# Editing an antibody against a bacterial SirA-like response regulator

The target is a bacterial response regulator SirA-like protein, or one domain of it: MKGNSNATVHKLDLSGVACPINYVKAKLKLDEINGGEYLEIILDDGQPIKNVPLSLEQDGHKVTEKVKFGLRQWKITVKKGTCC

The starting antibody Fv, with heavy (HC) and light (LC) chains each numbered sequentially: VH: QVQLQQSDAELVKPGASVKISCKASGYFLFLLNIHWVKQKPEQGLEWIGYIYPLRGKAKYNEKFKGKATLTADKSSSTAYMQLNSLTSEDSAVYFCKMKHGAYWGQGTTLTVSS VL: DIVMTQSQKFMSTSLGNRVSVTCKASQNIEDYVAWFQQKPGQSPKTLIYSASKRASGVPDRFTGSGSGTDFTLTINNVQSEDLAEYFCQQQAKPPMTFGGGTKLEIK

Computed backbone of the complex, before any changes:
């Protein structure tokens, strides 16, 4: 369904980074990018994949993809929200 | 879960200033966008603005620029809204809230009376 | 500023019924809409954000729908505790304007 897009996709590897520091790093990275752009984030299984996507959506971003990545990690795709 | 506790009701004279507090518990304030909303008695809701303590950034509804100043103290997990040059039009209940949080602060009633 | 219009100021219903509260934005705001409930003498409570996502602790009988300019809050199986005023808010573009509210009465 998603059409092809020229939108920039940024990357952030947070494997090995525990809560809440992984969330802080994701927020700081999202602050550096433009609305409508995407951020792919690697997160550990367990608390990180449970909490970080929820927290980013509470901030107004959209988690558009969440897939298993390697043995104990996940890759999520986050579309930066329009504001605030 | 984050809980937002606001300061007590205020009765002040016209021309004064007031500083309303909103203390976050159960989570670090610097991770939250704290929004402020005005509700006059029997009237609707007006968005005042927000403070983003992680970046030290505030944004304001143009209607409230010069009237309201939003700040935060990370060490005490408290956001503040200062209202200046008060008039009877500023008499209202003021709420703090997280953007998507289920719960708002309990509200702070401000009465501006001569 | 984006104007949010709730065309019905009052609605009346009976226990167990289904009621729909509507909200129209003056321009396309995608799904950046929230719905709030305010009971008399209380602070507002967030029910729905991003047009259709329930906030924590909100019963399943509250659902949100719509995108673009037309949004609906649906309350299924209305309960006595649903006596409240319901507001929409756009969250797409500052200032984050609210609708005028819809008061739900339960016969």

All structures and binding outcomes here are predictions from computed models, not measurements.

## HC Leu31→Arg + HC Leu54→Met

Q: HC Leu31 packs on target Tyr23 and Val24, and HC Leu54 on target Lys27 and Leu28. Is changing both predicted to be affinity-enhancing, affinity-reducing or neutral?

A: Affinity-reducing. No reliable pose emerges, perhaps because charged arginine suits the hydrophobic patch poorly. The starting design stays.

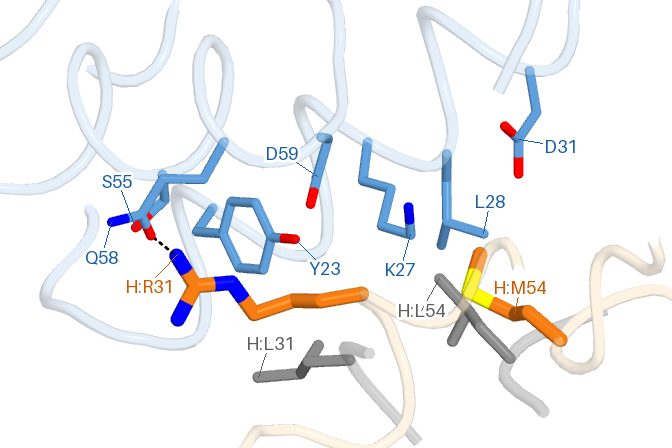
HC Leu31→Arg + HC Leu54→Met near target Tyr23, Lys27 and Leu28, with old side chains gray, new ones orange and target residues blue. Each close-up shows one of several predicted models, with close polar atoms joined by dashes; the description keeps to bonds found in a majority of the models.

## HC Leu31→His + HC Leu54→Pro

Q: What happens to predicted binding if the same leucines become histidine and proline?

A: It weakens, again without a trustworthy pose, so both leucines stay. Histidine may be too polar, or proline may distort CDR-H2.

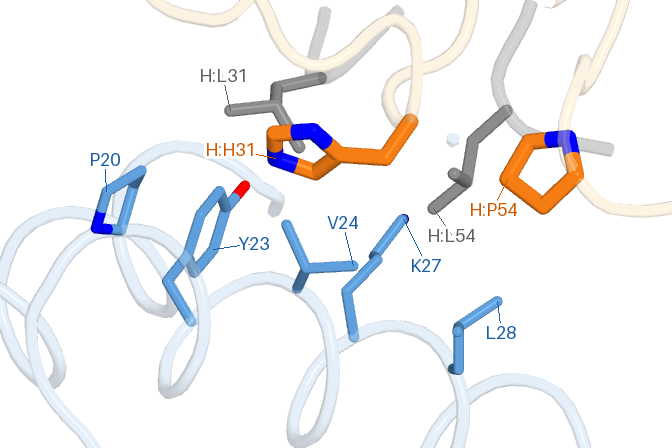
HC Leu31→His + HC Leu54→Pro near target Tyr23, Val24, Lys27 and Leu28.

## HC Leu32→Asn + LC Pro94→Leu

Q: HC Leu32 has no steady contact, while LC Pro94 packs on target Cys83. Do these edits strengthen predicted binding?

A: Yes, and they carry forward. HC Asn32 grazes target Tyr23 and Asp59, plausibly suiting these polar neighbors, and LC Leu94 still covers Cys83.

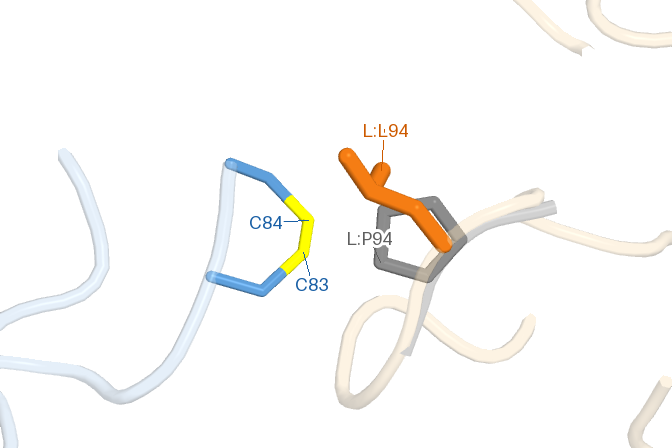
LC Pro94→Leu beside target Cys83 and Cys84.

## HC His100→Ala + LC Gln91→Ile

Q: HC His100 packs against and hydrogen-bonds to target Gln58, and LC Gln91 brushes target Cys83. How does this candidate classify in predicted affinity?

A: Neutral, so it is set aside. HC Ala100 bonds to Gln58 backbone to backbone, and HC Lys99 gains bonds to target Tyr23 and Asp59, possibly offsetting the lost ring.

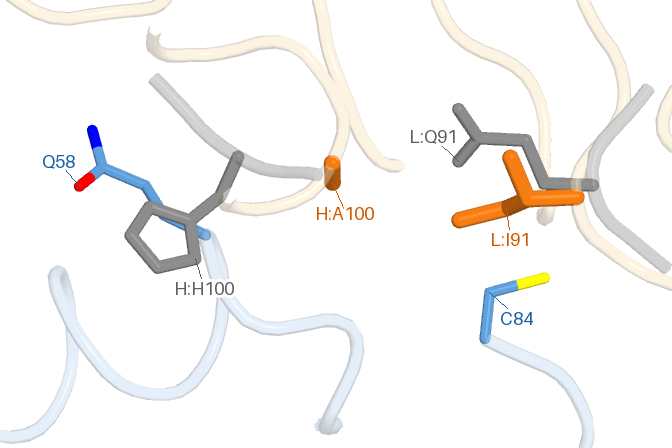
HC His100→Ala + LC Gln91→Ile near target Gln58 and Cys84, with the old binder overlaid on the new pose.

## HC Arg55→His + LC Lys53→Phe

Q: HC Arg55 forms a salt bridge with target Asp31, as LC Lys53 does with target Glu57. What is expected if both become rings?

A: Binding gets far weaker, and the edits are dropped. The rings may fit poorly beside these acids, but there is no convincing pose to check.

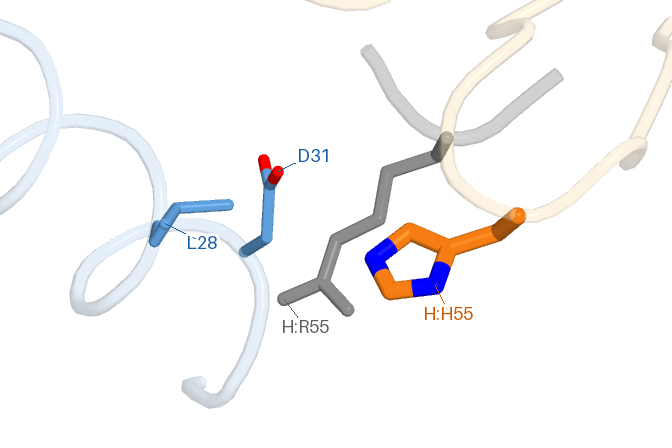
HC Arg55→His near target Leu28 and Asp31.

## HC His100→Lys + LC Ala92→Tyr

Q: HC His100 holds target Gln58, and the LC Ala92 backbone hydrogen-bonds to target Thr82. Does this pair strengthen modeled binding?

A: Yes, making it the best design so far. HC Lys100 reaches target Ser55, while LC Tyr92 keeps the backbone bond and packs on Thr82, as does LC Tyr32. The added packing probably helps.

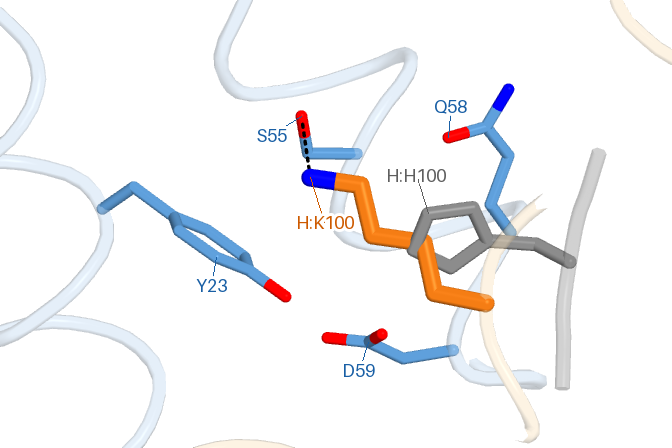
HC His100→Lys near target Tyr23, Ser55, Gln58 and Asp59.

## HC Gly56→Asp + LC Gln91→Ile

Q: HC Gly56 makes no lasting contact, and LC Gln91 skims target Thr82 and Cys83. Is the predicted effect enhancing, reducing or neutral?

A: Affinity-reducing, so neither is kept. HC Asp56 finds no partner. HC Lys99 gains contacts, but lost packing on target Ser55, Gln58 and Cys84 by other residues may outweigh them.

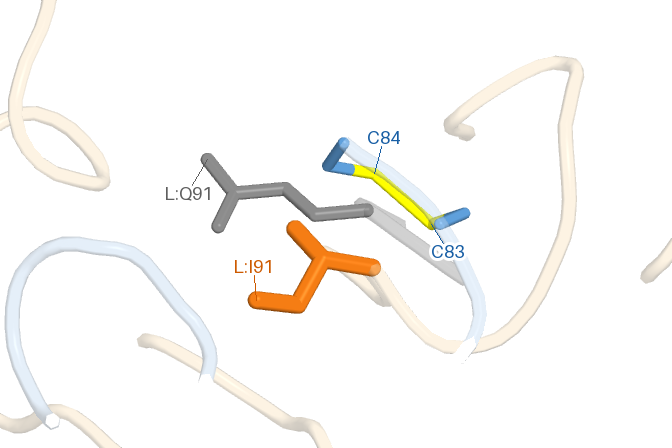
LC Gln91→Ile beside target Cys83 and Cys84.

## LC Gln91→Ile + LC Met96→Leu

Q: LC Met96 packs on target Cys84, near the lightly touching LC Gln91. What happens to predicted binding if both become branched and hydrophobic?

A: It weakens, and the candidate is discarded. LC Leu96 still meets Cys84, but HC Lys100 leaves target Ser55 and LC Tyr92 stops packing on target Thr82, suggesting a shifted fit.

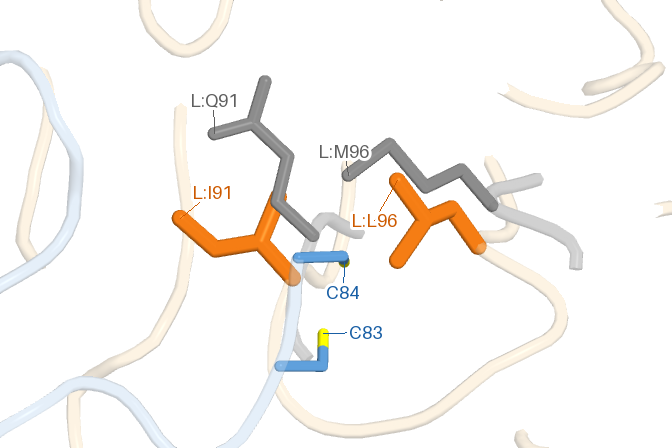
LC Gln91→Ile + LC Met96→Leu beside target Cys83 and Cys84.

## HC Asn32→Gly + LC Tyr32→Trp

Q: HC Asn32 grazes target Tyr23 and Asp59, while LC Tyr32 rests on target Lys62, Gly81 and Thr82. Do these edits strengthen predicted binding?

A: No, it weakens, and both originals stay. HC Gly32 loses contact, and LC Trp32 trades Thr82 for target Gly60 and His61. Either loss could be responsible.

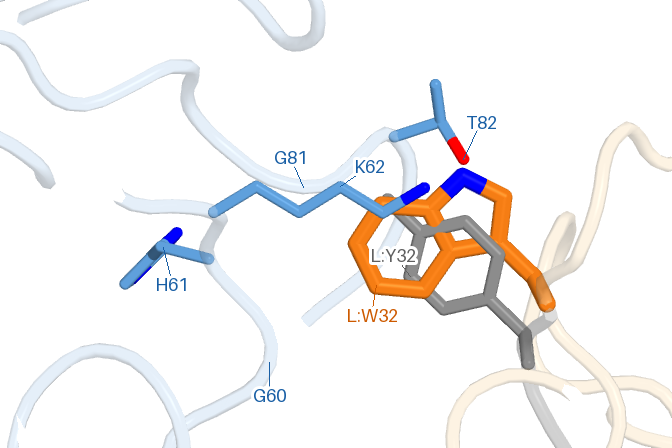
LC Tyr32→Trp among target Gly60, His61, Lys62, Gly81 and Thr82.

## HC Lys99→Leu + LC Asp31→Ala

Q: HC Lys99 lightly touches target residues including Gln58 and Asp59, and LC Asp31 pairs with target Lys62. How does removing both charges classify in predicted affinity?

A: Affinity-reducing, so the charges stay. HC Leu99 only brushes target Cys84, the salt bridge vanishes, and LC Tyr32 slips off Lys62 and Thr82. Charge complementarity probably matters here.

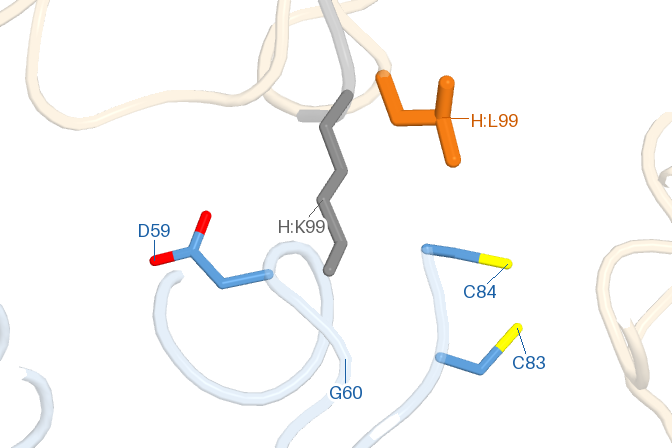
HC Lys99→Leu near target Asp59, Gly60, Cys83 and Cys84.

## HC Gly56→Asp + LC Ala55→Leu + LC Gln91→Ile

Q: HC Gly56 and LC Ala55 lack steady contacts, and LC Gln91 skims target Thr82 and Cys83. What is expected from changing all three?

A: Binding weakens, and none is kept. LC Leu55 only grazes target Gln58, which seems too little to repay lost packing on target Ser55 and Thr82.

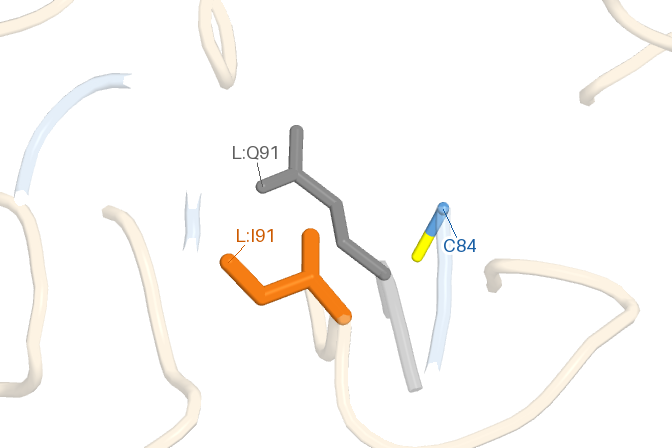
LC Gln91→Ile beside target Cys84.

## HC Phe30→Leu + HC Gly101→Val

Q: Neither HC Phe30 nor HC Gly101 steadily touches the target. Does replacing them strengthen predicted binding?

A: Yes, and both carry forward. The new residues make no steady contact either, but HC Leu31 and HC Lys100 engage target Tyr23, and HC Tyr52 packs on target Lys27. The effect is probably indirect, through loop shape.

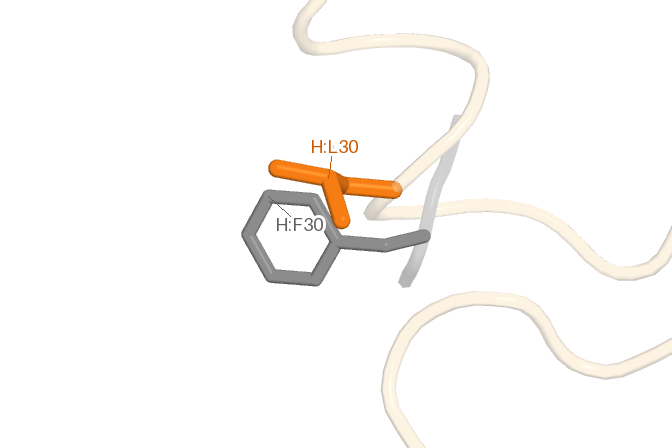
HC Phe30→Leu, with no target residue close enough to draw.

## HC Arg55→Asn + LC Tyr49→Met

Q: HC Arg55 salt-bridges target Asp31, and framework LC Tyr49 packs on target Gln58. Are these edits predicted to enhance affinity, reduce it or leave it unchanged?

A: They enhance it, giving the best design so far. Both contacts disappear, but HC Asn33 hydrogen-bonds to target Lys27 and HC Tyr52 moves from Asp31 onto target Leu28. This reseating apparently outweighs the salt bridge.

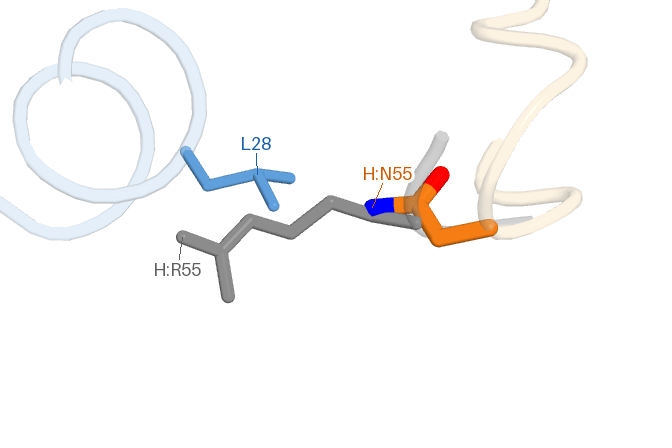
HC Arg55→Asn near target Leu28, with the old binder overlaid on the new pose.

## HC Leu31→Ile + LC Gln91→Ile

Q: HC Leu31 packs on target Tyr23 and bonds to it through the backbone, while LC Gln91 skims target Thr82 and Cys83. What happens to modeled binding with isoleucine at both?

A: It weakens, so neither is adopted. HC Ile31 packs on target Tyr23 and Val24 without the backbone bond, and HC Lys100 releases Tyr23 and target Gln58. New contacts elsewhere seem not to compensate.

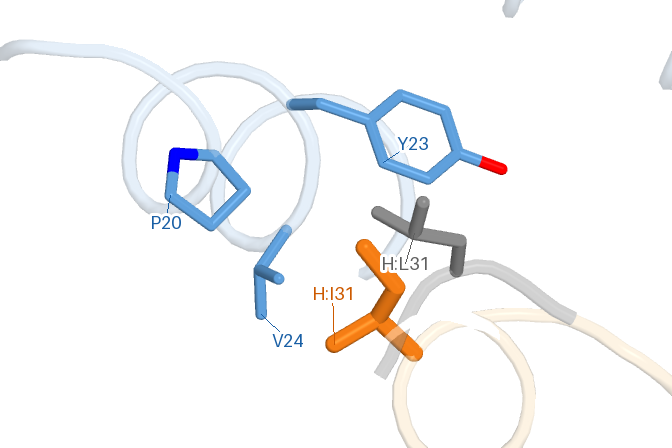
HC Leu31→Ile beside target Pro20, Tyr23 and Val24.

## HC Tyr52→Lys + LC Tyr92→Trp

Q: HC Tyr52 lies on target Lys27 and Leu28, and LC Tyr92 on target Thr82. Does this candidate strengthen predicted binding?

A: No, it gets far weaker and is dropped. LC Trp92 preserves the Thr82 contacts, so suspicion falls on HC Lys52. It gains a salt bridge to target Asp31 but gives up the ring's packing, and HC Asn33 loses its bond to Lys27.

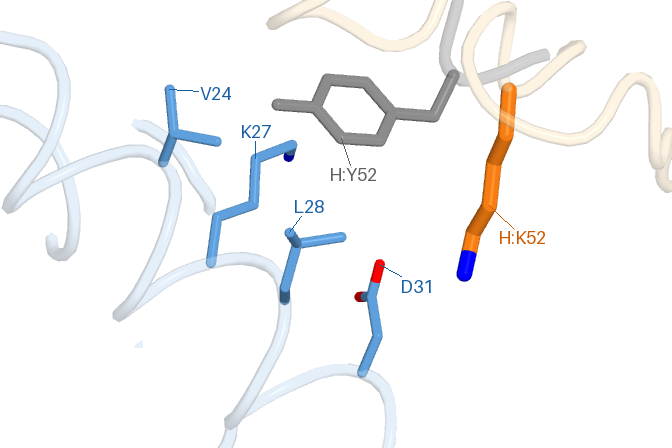
HC Tyr52→Lys near target Val24, Lys27, Leu28 and Asp31.

## HC Leu31→Phe + LC Tyr92→Phe + LC Leu94→Gly

Q: HC Leu31 holds target Tyr23, LC Tyr92 holds target Thr82, and LC Leu94 covers target Cys83 and Cys84. How does this candidate classify in predicted affinity?

A: Affinity-enhancing, and all three carry forward. HC Phe31 packs on target Pro20 and Val24, HC Asn32 bonds to Tyr23, and LC Phe92 keeps Thr82. Tiny LC Gly94 may make room for HC Trp47, which now reaches Cys84. No single edit can be credited.

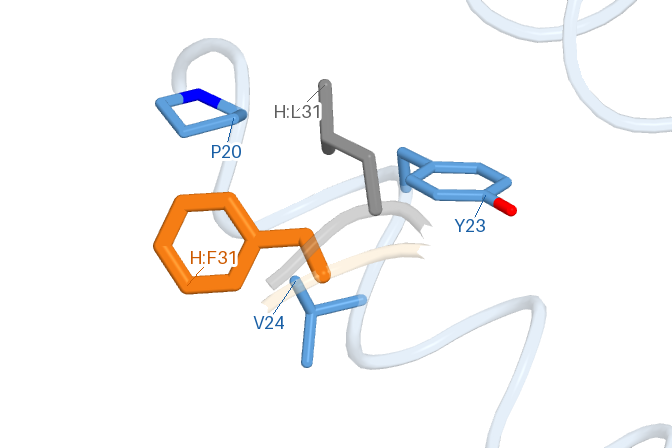
HC Leu31→Phe beside target Pro20, Tyr23 and Val24.

## LC Ser50→Gln + LC Lys53→Asn

Q: LC Ser50 brushes target Lys62, and LC Lys53 salt-bridges target Glu57. What happens to predicted binding with amides at both?

A: It stays roughly unchanged, so the edits are left out. LC Gln50 packs on Lys62 and bonds to the target His61 backbone, plausibly balancing the lost salt bridge.

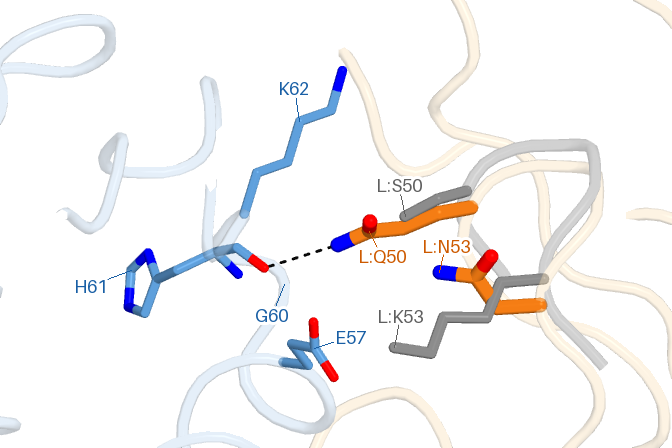
LC Ser50→Gln + LC Lys53→Asn near target Glu57, Gly60, His61 and Lys62.

## What the predictions favor

The overall best is the candidate that introduced HC Phe31, LC Phe92 and LC Gly94. It is predicted to bind far better than the start, with a confidently modeled interface: VH: QVQLQQSDAELVKPGASVKISCKASGYFLLFNNIHWVKQKPEQGLEWIGYIYPLNGKAKYNEKFKGKATLTADKSSSTAYMQLNSLTSEDSAVYFCKMKKVAYWGQGTTLTVSS VL: DIVMTQSQKFMSTSLGNRVSVTCKASQNIEDYVAWFQQKPGQSPKTLIMSASKRASGVPDRFTGSGSGTDFTLTINNVQSEDLAEYFCQQQFKGPMTFGGGTKLEIK

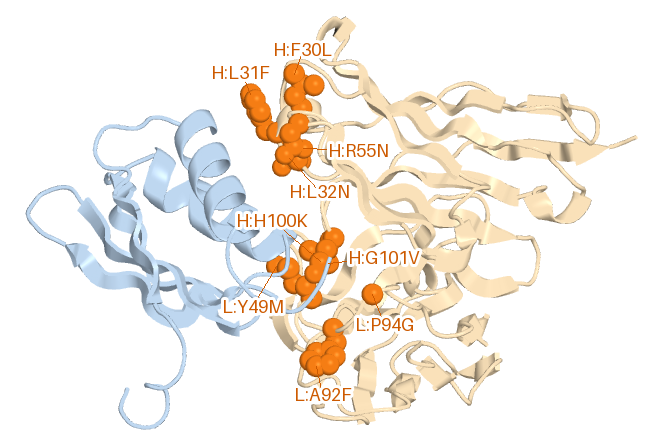
The final complex, with the target pale blue, the binder pale orange and side chains that differ from the start as orange spheres.

Because the edits come in groups, these preferences are inferences. On the target helix spanning Pro20 to Leu28, the predictions favor aromatic packing from HC Phe31 and HC Tyr52, with HC Asn32 and HC Asn33 hydrogen-bonding to target Tyr23 and Lys27.

Around target Ser55, Gln58 and Asp59, they favor long, positive side chains at HC 99 and 100, beside HC Val101. Target Lys62 suits acidic LC Asp31 and aromatic LC Tyr32. Target Thr82 suits a backbone bond and a ring at LC 92, while target Cys83 and Cys84 take hydrophobic cover from LC Met96, HC Trp47 and HC Tyr50. The salt bridges to target Asp31 and Glu57 look replaceable.

The predictions argue against trading HC Tyr52 for a charge, stripping the charges from HC 99 and LC 31 together, or pairing a polar residue at HC 31 with the loss of HC Leu54. Isoleucine at LC 91 never features in an improvement.